The target is PemK-like protein: MEVRRGELVLCEFYFSDSKQRKLRPVIVFKDNLPFDDFVGVPVSSQLHRLHEDESLLEEADLGEGGLPKRSKIMVRKTFVISKQVVVKKYGSLTAVRFQQLHQDFCRYFDCC

The starting antibody Fv, with heavy (HC) and light (LC) chains each numbered sequentially: VH: QITLKESGPTLVKPTQTLTLTCTFSGFSLSTRLIGVSWIRQPPGKALEWLASINYEDKKSYNPSLKSRLTVTKDTSKNQVVLTMTNMDPVDTATYYCARQTFKGLDYWGQGTLVTVSS VL: DIQMTQSPSSLSTSVGDRVTITCRASQDIPINLAWYQQKPGKAPKLLIYDISYLNSGVASRFSGSGSGTDFTFTISSLQPEDVATYFCQQRRKNPWTFGQGTKLEIK

Modelled complex:
């Protein structure tokens, strides 16, 4: 499935020592990597406490599509992922919210 | 307010081509991740998905009917058009158009009954 | 094609009863499973999307659950206005397929 920067997508992962799977929403942080990869920032609906790298994601933060459940973004857990594990698209962040995500990432990882 | 409405002939003879127009308001096919689907329901039977078209003009067809179906859009007119060739009495059904979002088919037209008979 | 098989085909029960309808897919469906309500002479109405999420404006007595190939739709306390036919639908693979429906009546 093709992905674009700012899209909120649902990804399917299997645990290596079991046949169980986990579905995790992911924000596309950078598209167009080699080998059908992209950089994703994971999203979770488990909101009991926000760590310093975490910020809220609300329905108003999506310019297109929708968010099924109020969530948090976890920039510390940013990772490279295959387009092949994407099972669904939910929507896209607004430009403003995506810029804020970029700032949050750089604050946590000490970008210039 | 989101609405969709199907229009076209209600009676078609066998072998003729059916053309249905879906006219909608309250949303646009220029919006990302939005599409329109066509679905039919023969009287007393299950729903059958026919075709869809999305904001990128990506078209999808039910493989069992693909050779007979064409779907097109006019984004400026808020219209989607379904064409189905070589109609047969077994194609008698209520035809719906529905808005397609990440949730699925979240708004439907009222439907139009198309009867195919001599 | 992914075949969707619903059970039961029809159901007659009393106001206030708990109603359970099942839907079995011929292939794995990770998330793309919806439930629709259709009253006679009307278009279907989306109730549940992504297995378990309520569509806007849908009463909380409706719920969905399941994973893999087995999915369940529940009405916790049947109301008179819930008399309808209920369909599951998958949108994982083309063609998008519906279950054959479950007709729900009040006795």
């Amino acid at each position: 499935m093709e992905v674009r920067r700012g899209e909120l997508v649902l990804c399917e992962f299997y645990f290596s020592d079991s046949k169980q799977r986990k579905l995790r929403p992911v924000i596309v942080f950078k598209d167009n990597l080699p080998f059908d990869d992209f950089v994703g920032v994971p999203v979770s609906s488990q909101l009991h406490r926000l760590h310093e790298d975490e910020s809220l994601l609300e329905e108003a933060d999506l310019g297109e599509g929708g968010l099924p459940k109020r969530s948090k973004i976890m920039v510390r857990k940013t990772f490279v992922i295959s387009k092949q594990v994407v099972v669904k698209k939910y929507g896209s962040l607004t430009a403003v919210r995506f810029q804020q995500l970029h700032q949050d990432f750089c604050r946590y990882f000490d970008c210039c | 307010q989101i609405t969709l409405k199907e229009s076209g002939p209600t009676l078609v003879k066998p072998t003729q081509t059916l053309t249905l127009t879906c006219t909608f308001s309250g949303f646009s096919l220029s919006t990302r991740l939005i599409g329109v689907s066509w679905i039919r329901q023969p009287p007393g039977k299950a729903l059958e998905w026919l075709a869809s078209i999305n904001y990128e003009d990506k078209k999808s067809y039910n493989p069992s009917l693909k050779s007979r179906l064409t779907v097109t859009k006019d984004t400026s007119k808020n219209q989607v058009v379904l064409t189905m060739t070589n109609m047969d009495p077994v194609d008698t059904a209520t035809y719906y158009c529905a808005r397609q979002t990440f949730k699925g088919l979240d708004y439907w037209g009222q439907g139009t009954l198309v009867t195919v008979s001599s | 094609d992914i075949q969707m098989t619903q059970s039961p085909s029809s159901l007659s029960t009393s106001v206030g009863d708990r109603v359970t309808i099942t839907c079995r897919a011929s292939q794995d469906i990770p998330i793309n499973l919806a439930w629709y309500q259709q009253k006679p002479g009307k278009a279907p109405k989306l109730l549940i999307y992504d297995i378990s999420y309520l569509n806007s404006g849908v009463a909380s007595r409706f719920s969905g659950s399941g994973s893999g190939t087995d999915f369940t739709f529940t009405i916790s306390s049947l109301q008179p206005e819930d008399v309808a036919t209920y369909f599951c639908q998958q949108r994982r693979k083309n063609p998008w397929t519906f279950g054959q429906g479950t007709k729900l009546e009040i006795k």

Nothing here is measured; every structure and outcome is a computed prediction.

Q: HC Arg32 forms salt bridges with target Glu7 and Glu64, near Arg4, while HC Leu33 rests on target Lys89 and Gly91. True or false: swapping HC arginine 32 to serine and HC leucine 33 to glycine would cost some binding.

A: True, predicted binding falls sharply. The variant has no reliable placement on the target. Losing charge and bulk probably hurts, though neither swap can be blamed alone.

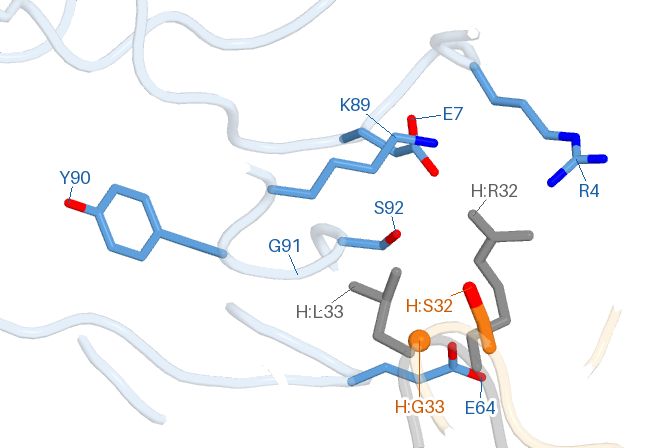
HC arginine 32 to serine and leucine 33 to glycine, with old side chains gray, new ones orange, and target residues including Glu7, Glu64 and Lys89 blue. Dashes in these pictures mark polar contacts in a single prediction; a bond that most other predictions lack is treated as absent in the text.

Q: HC Phe102 lies against target Gly65, Gly66 and Tyr90 and makes a backbone hydrogen bond to Lys88. Evaluate HC phenylalanine 102 to leucine: better binder, worse, or equivalent?

A: A far worse binder, as modelled. Its position becomes uncertain, perhaps because branched leucine fits the glycine surface less well than a flat ring.

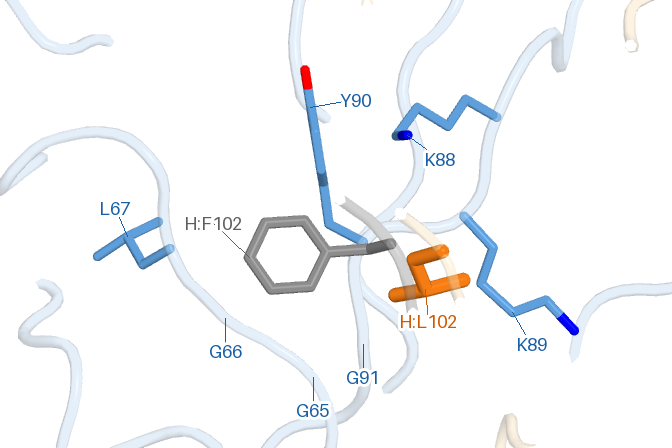
HC phenylalanine 102 to leucine, beside target Gly65, Gly66 and Tyr90.

Q: LC Asp50 forms a salt bridge with target Lys88 and a hydrogen bond with Tyr90. Is binding better after swapping LC aspartate 50 to threonine, or not?

A: It is predicted to be much worse. No dependable complex emerges, plausibly because neutral threonine cannot balance the lysine's charge.

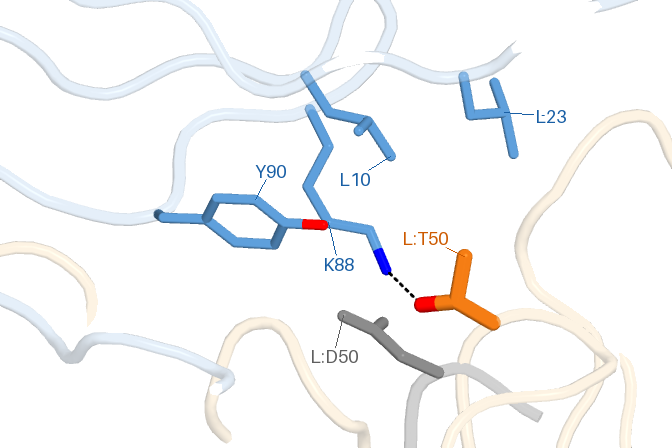
LC aspartate 50 to threonine, near target Lys88 and Tyr90.

Q: HC Arg32 pairs with two target glutamates, and HC Phe102 covers the target's glycine pair. Does swapping HC arginine 32 to tryptophan and HC phenylalanine 102 to asparagine impair binding?

A: No, predicted binding is about intact, and the start remains the working design. HC Trp32 hydrogen bonds to target Glu7 and contacts Glu64, Lys89, Tyr90 and Gly91. HC Asn102 keeps the backbone bond to target Lys88 and adds a bond to the backbone of Lys89. The LC gains contacts with target Val87 but loses its bond to Tyr90. Gains may offset losses here.

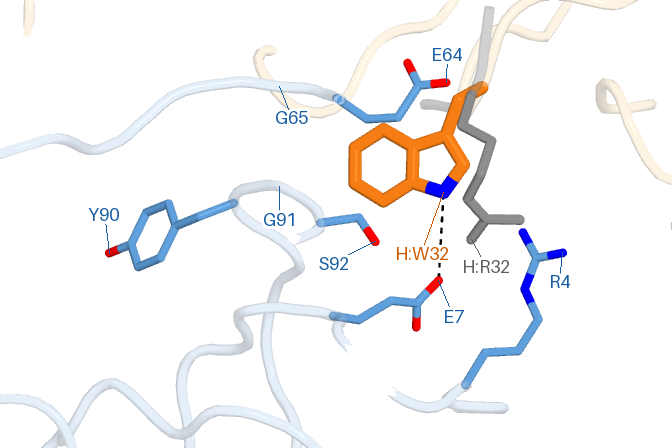
HC arginine 32 to tryptophan, among target Arg4, Glu7 and Glu64.

Q: Recall the bonds from LC Asp50 to target Lys88 and Tyr90. In your opinion, does LC aspartate 50 to serine push affinity up or down?

A: Far down, by prediction, with no trustworthy bound arrangement. As with threonine, a hydroxyl seems a poor substitute for a carboxylate.

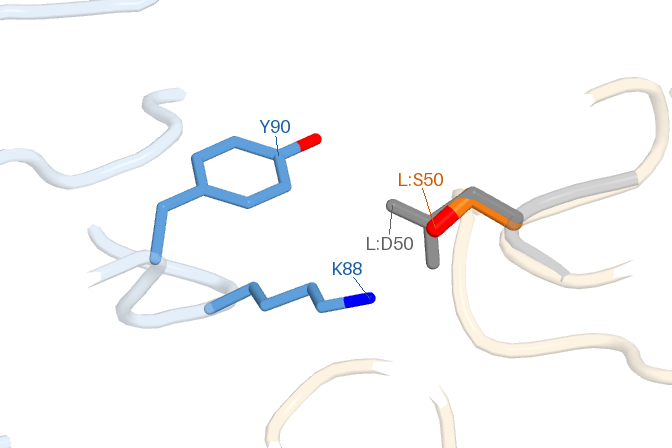
LC aspartate 50 to serine, overlaid on the earlier design's pose, with target Lys88 and Tyr90.

Q: LC Ile31 nestles against target Leu10, Leu23 and Lys88, while framework LC Tyr49 grazes target Pro68. True or false: LC isoleucine 31 to threonine with LC tyrosine 49 to tryptophan would cost binding.

A: True, and the computed loss is large. The new contacts are uncertain. Threonine may weaken a hydrophobic patch, tryptophan may crowd its neighbours, or both.

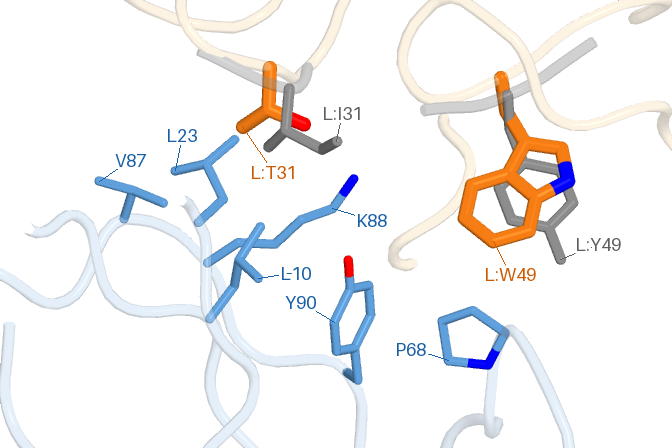
LC isoleucine 31 to threonine and tyrosine 49 to tryptophan, with target Leu10, Leu23 and Pro68.

Q: LC Pro30 touches only target Arg21. Evaluate LC proline 30 to isoleucine: better, worse, or equivalent?

A: A better predicted binder, which becomes the working design. LC Ile30 keeps target Arg21 and reaches Leu23 and Val87, while LC Arg92 now touches target Val87 and hydrogen bonds to its backbone. The larger hydrophobic side chain probably covers these nonpolar strand residues more fully.

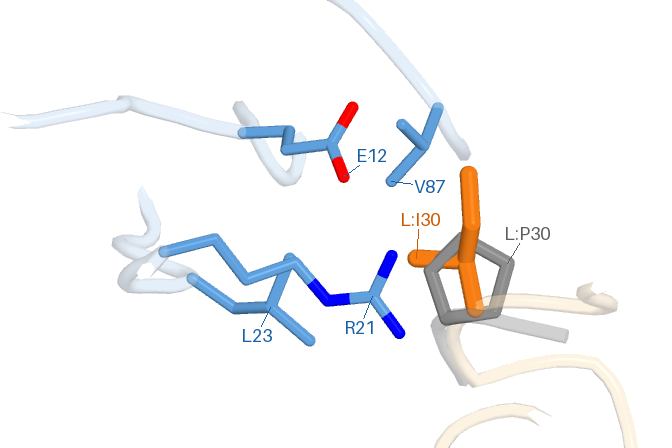
LC proline 30 to isoleucine, beside target Arg21, Leu23 and Val87.

Q: HC Leu33 contacts target Lys89 and Gly91, and HC Phe102 contacts target Gly65, Gly66 and Tyr90. Is binding better after HC leucine 33 to arginine and HC phenylalanine 102 to tryptophan, or not?

A: Not better; the prediction is roughly unchanged, and neither swap is kept. HC Arg33 forms salt bridges with target Glu7 and Glu64 and a hydrogen bond with Ser92. HC Trp102 extends to target Leu67 and Pro68. However, the arginine sits near positive target Lys89, and LC Asp50 loses its bond to target Tyr90, which may cancel the gains.

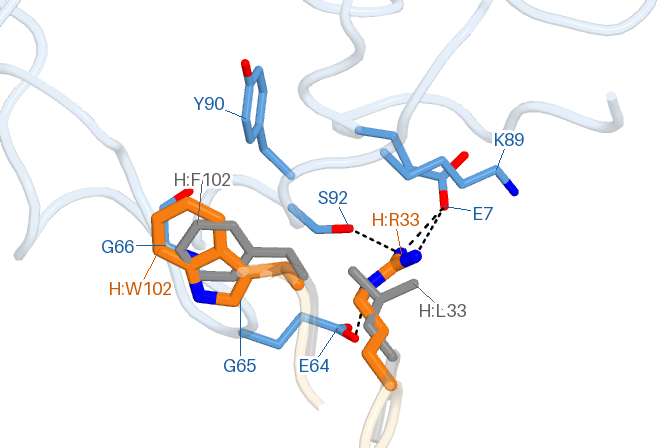
HC leucine 33 to arginine and phenylalanine 102 to tryptophan, with target Glu7, Glu64 and Tyr90.

Q: HC Leu33 still rests on target Lys89 and Gly91. Does HC leucine 33 to phenylalanine impair binding?

A: No, it improves modelled binding and joins the working design. The ring keeps both contacts and adds target Glu7, Glu64, Gly65 and Ser92, while HC Phe102 gains target Pro68. Phenylalanine likely fills this space without adding a charge beside the lysine.

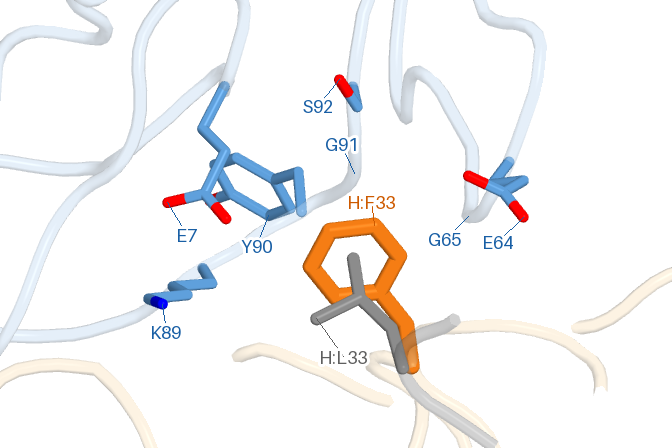
HC leucine 33 to phenylalanine, among target Glu7, Glu64, Lys89 and Ser92.

Q: Neither HC Gln100 nor LC Lys93 consistently touches the target. Would you expect HC glutamine 100 to isoleucine with LC lysine 93 to asparagine to push affinity up or down?

A: Up, in the prediction, and both swaps are carried forward. Neither new residue makes a lasting target contact, and LC Arg91 now lies near like-charged target Lys88. The contacts do not explain the gain.

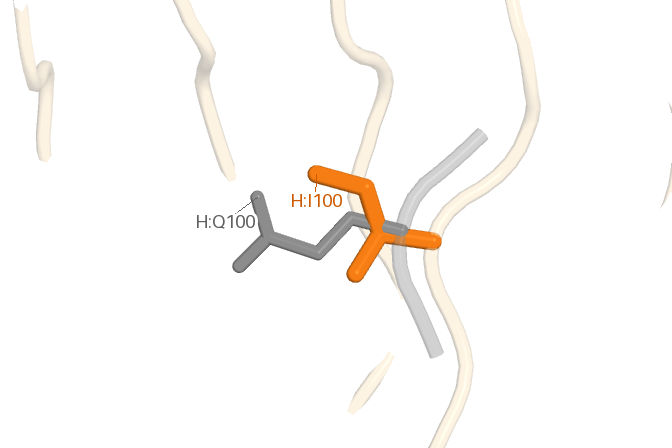
HC glutamine 100 to isoleucine, with no target residue close enough to draw.

Q: HC Thr31 has no regular target partner, and LC Tyr49 only brushes target Pro68. True or false: HC threonine 31 to isoleucine with LC tyrosine 49 to isoleucine would cost binding.

A: True, much of the predicted binding is lost. Neither isoleucine holds a target contact, so the interface offers little explanation. Both variants replacing LC Tyr49 fare badly, hinting at a supporting role, but each carries a second swap.

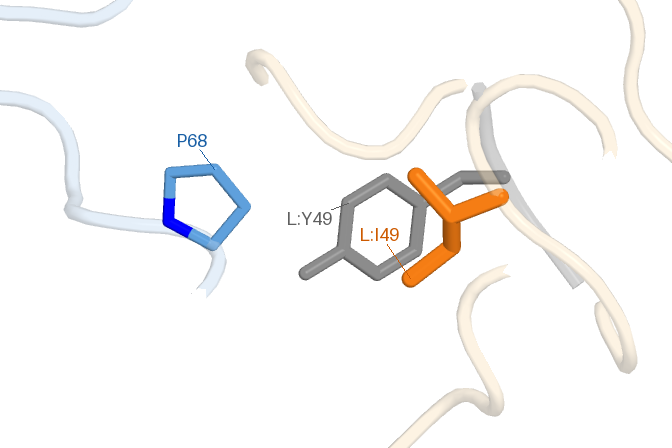
LC tyrosine 49 to isoleucine, near target Pro68.

Q: HC Phe33 spans target Glu7, Glu64, Lys89, Gly91 and Ser92, while LC Tyr53 leans on target Pro68 and Lys69. Evaluate HC phenylalanine 33 to threonine with LC tyrosine 53 to leucine: better, worse, or equivalent?

A: Far worse, as computed. HC Thr33 merely skims target Gly65 and Gly91, and LC Leu53 scarcely reaches target Pro68 and Lys69. Lost ring packing is the likely cause, though each swap's share is unknown.

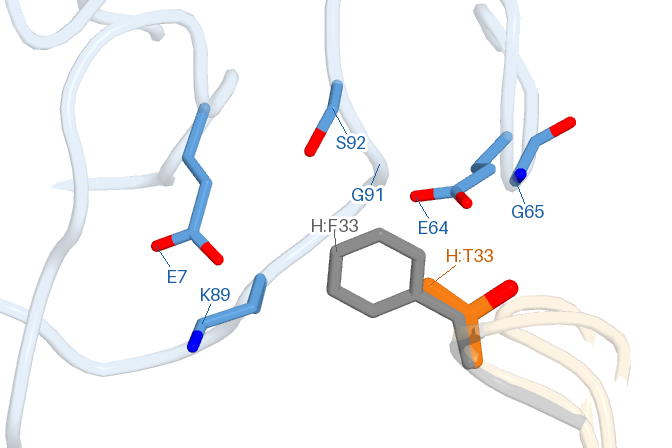
HC phenylalanine 33 to threonine, with target Gly65, Lys89 and Gly91.

Q: In the working design, LC Asp50 still bonds to target Lys88 and Tyr90. Is binding better after LC aspartate 50 to valine, or not?

A: No, it is expected to be much worse, and the variant cannot be placed reliably. Valine offers neither charge nor a side-chain hydrogen bond, again suggesting that the carboxylate matters.

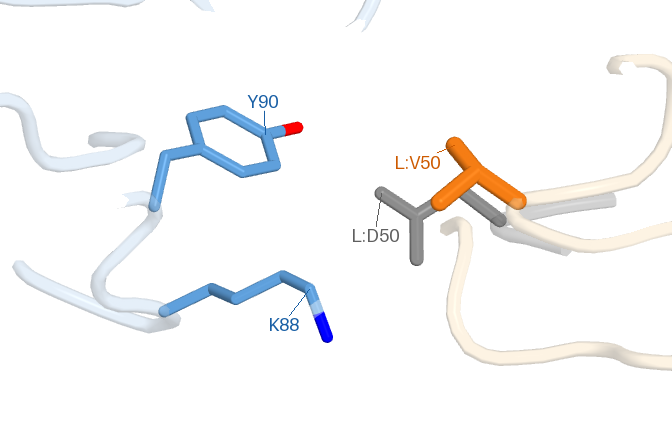
LC aspartate 50 to valine, beside target Lys88 and Tyr90.

Q: HC Phe33 covers the patch around target Gly91, and LC Arg92 hydrogen bonds to the backbone of target Val87. Does HC phenylalanine 33 to glycine with LC arginine 92 to tyrosine impair binding?

A: Yes, predicted binding is severely impaired. Neither replacement stays in touch with the target. HC Phe102 also loses target Pro68, and LC Ile30 loses target Arg21, suggesting that the pair loosens the wider interface.

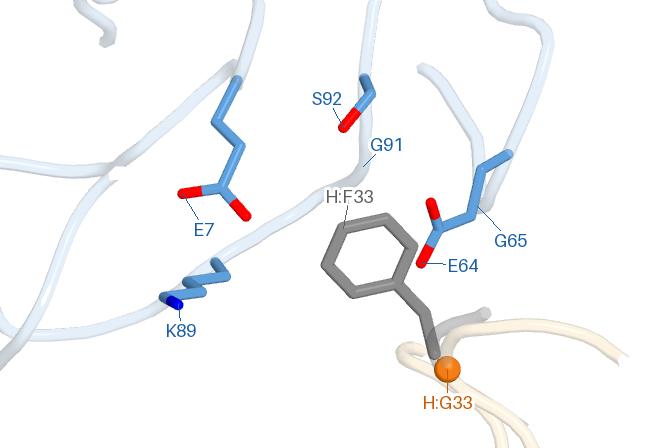
HC phenylalanine 33 to glycine, with target Glu7, Glu64 and Gly91.

Q: LC Ile30 sits against target Arg21, Leu23 and Val87. What is your view: does LC isoleucine 30 to leucine push affinity up or down?

A: Down, by prediction. LC Leu30 keeps target Arg21 and Val87, but both it and LC Ile31 lose target Leu23. The hydrogen bonds from LC Asp50 and LC Arg92 also disappear. Since the two side chains are isomers, shape probably makes the difference.

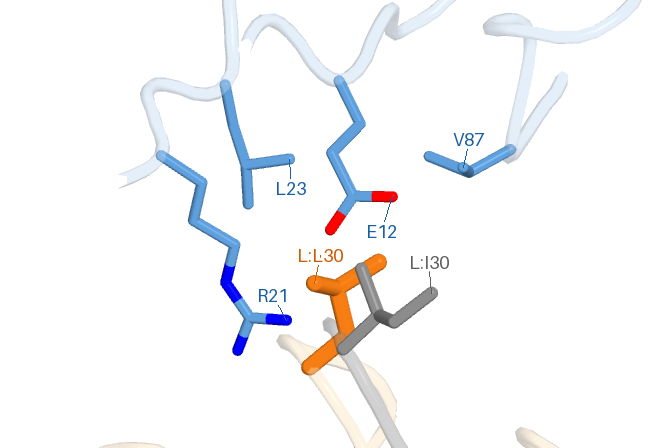
LC isoleucine 30 to leucine, beside target Arg21, Leu23 and Val87.

The best design overall combines HC leucine 33 to phenylalanine, HC glutamine 100 to isoleucine, LC proline 30 to isoleucine and LC lysine 93 to asparagine. It is predicted to bind far better than the start, with a confidently modelled interface.

Its sequence is: VH: QITLKESGPTLVKPTQTLTLTCTFSGFSLSTRFIGVSWIRQPPGKALEWLASINYEDKKSYNPSLKSRLTVTKDTSKNQVVLTMTNMDPVDTATYYCARITFKGLDYWGQGTLVTVSS VL: DIQMTQSPSSLSTSVGDRVTITCRASQDIIINLAWYQQKPGKAPKLLIYDISYLNSGVASRFSGSGSGTDFTFTISSLQPEDVATYFCQQRRNNPWTFGQGTKLEIK

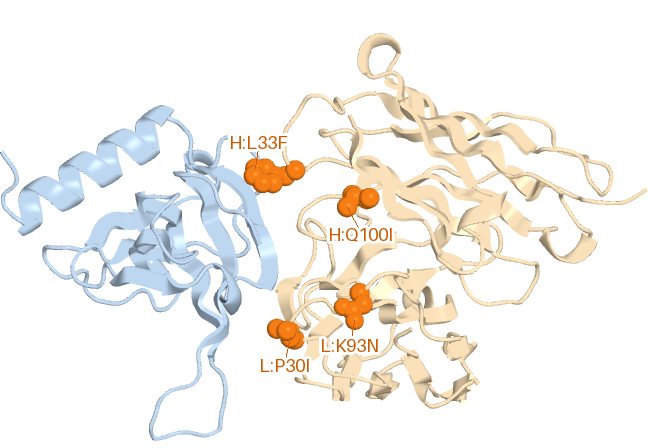
The whole final complex, with the target pale blue, the binder pale orange, and side chains that differ from the start as orange spheres.

Against this target, the predictions favor aspartate at LC 50 facing target Lys88 and Tyr90, and isoleucines at LC 30 and 31 over target Leu10, Leu23 and Val87. They favor phenylalanine at HC 33 against target Lys89 through Ser92. Phenylalanine also suits HC 102 on the target's glycine loop, as arginine suits HC 32 beside target Glu7 and Glu64, although some paired swaps at these positions do about as well. HC Ile100 and LC Asn93 help as a pair, for unclear reasons.

The predictions argue against removing the charge at LC 50 or placing leucine at LC 30 or HC 102. On evidence from paired swaps only, they also discourage small residues at HC 33 and replacing LC Ile31, Tyr49, Tyr53 or Arg92.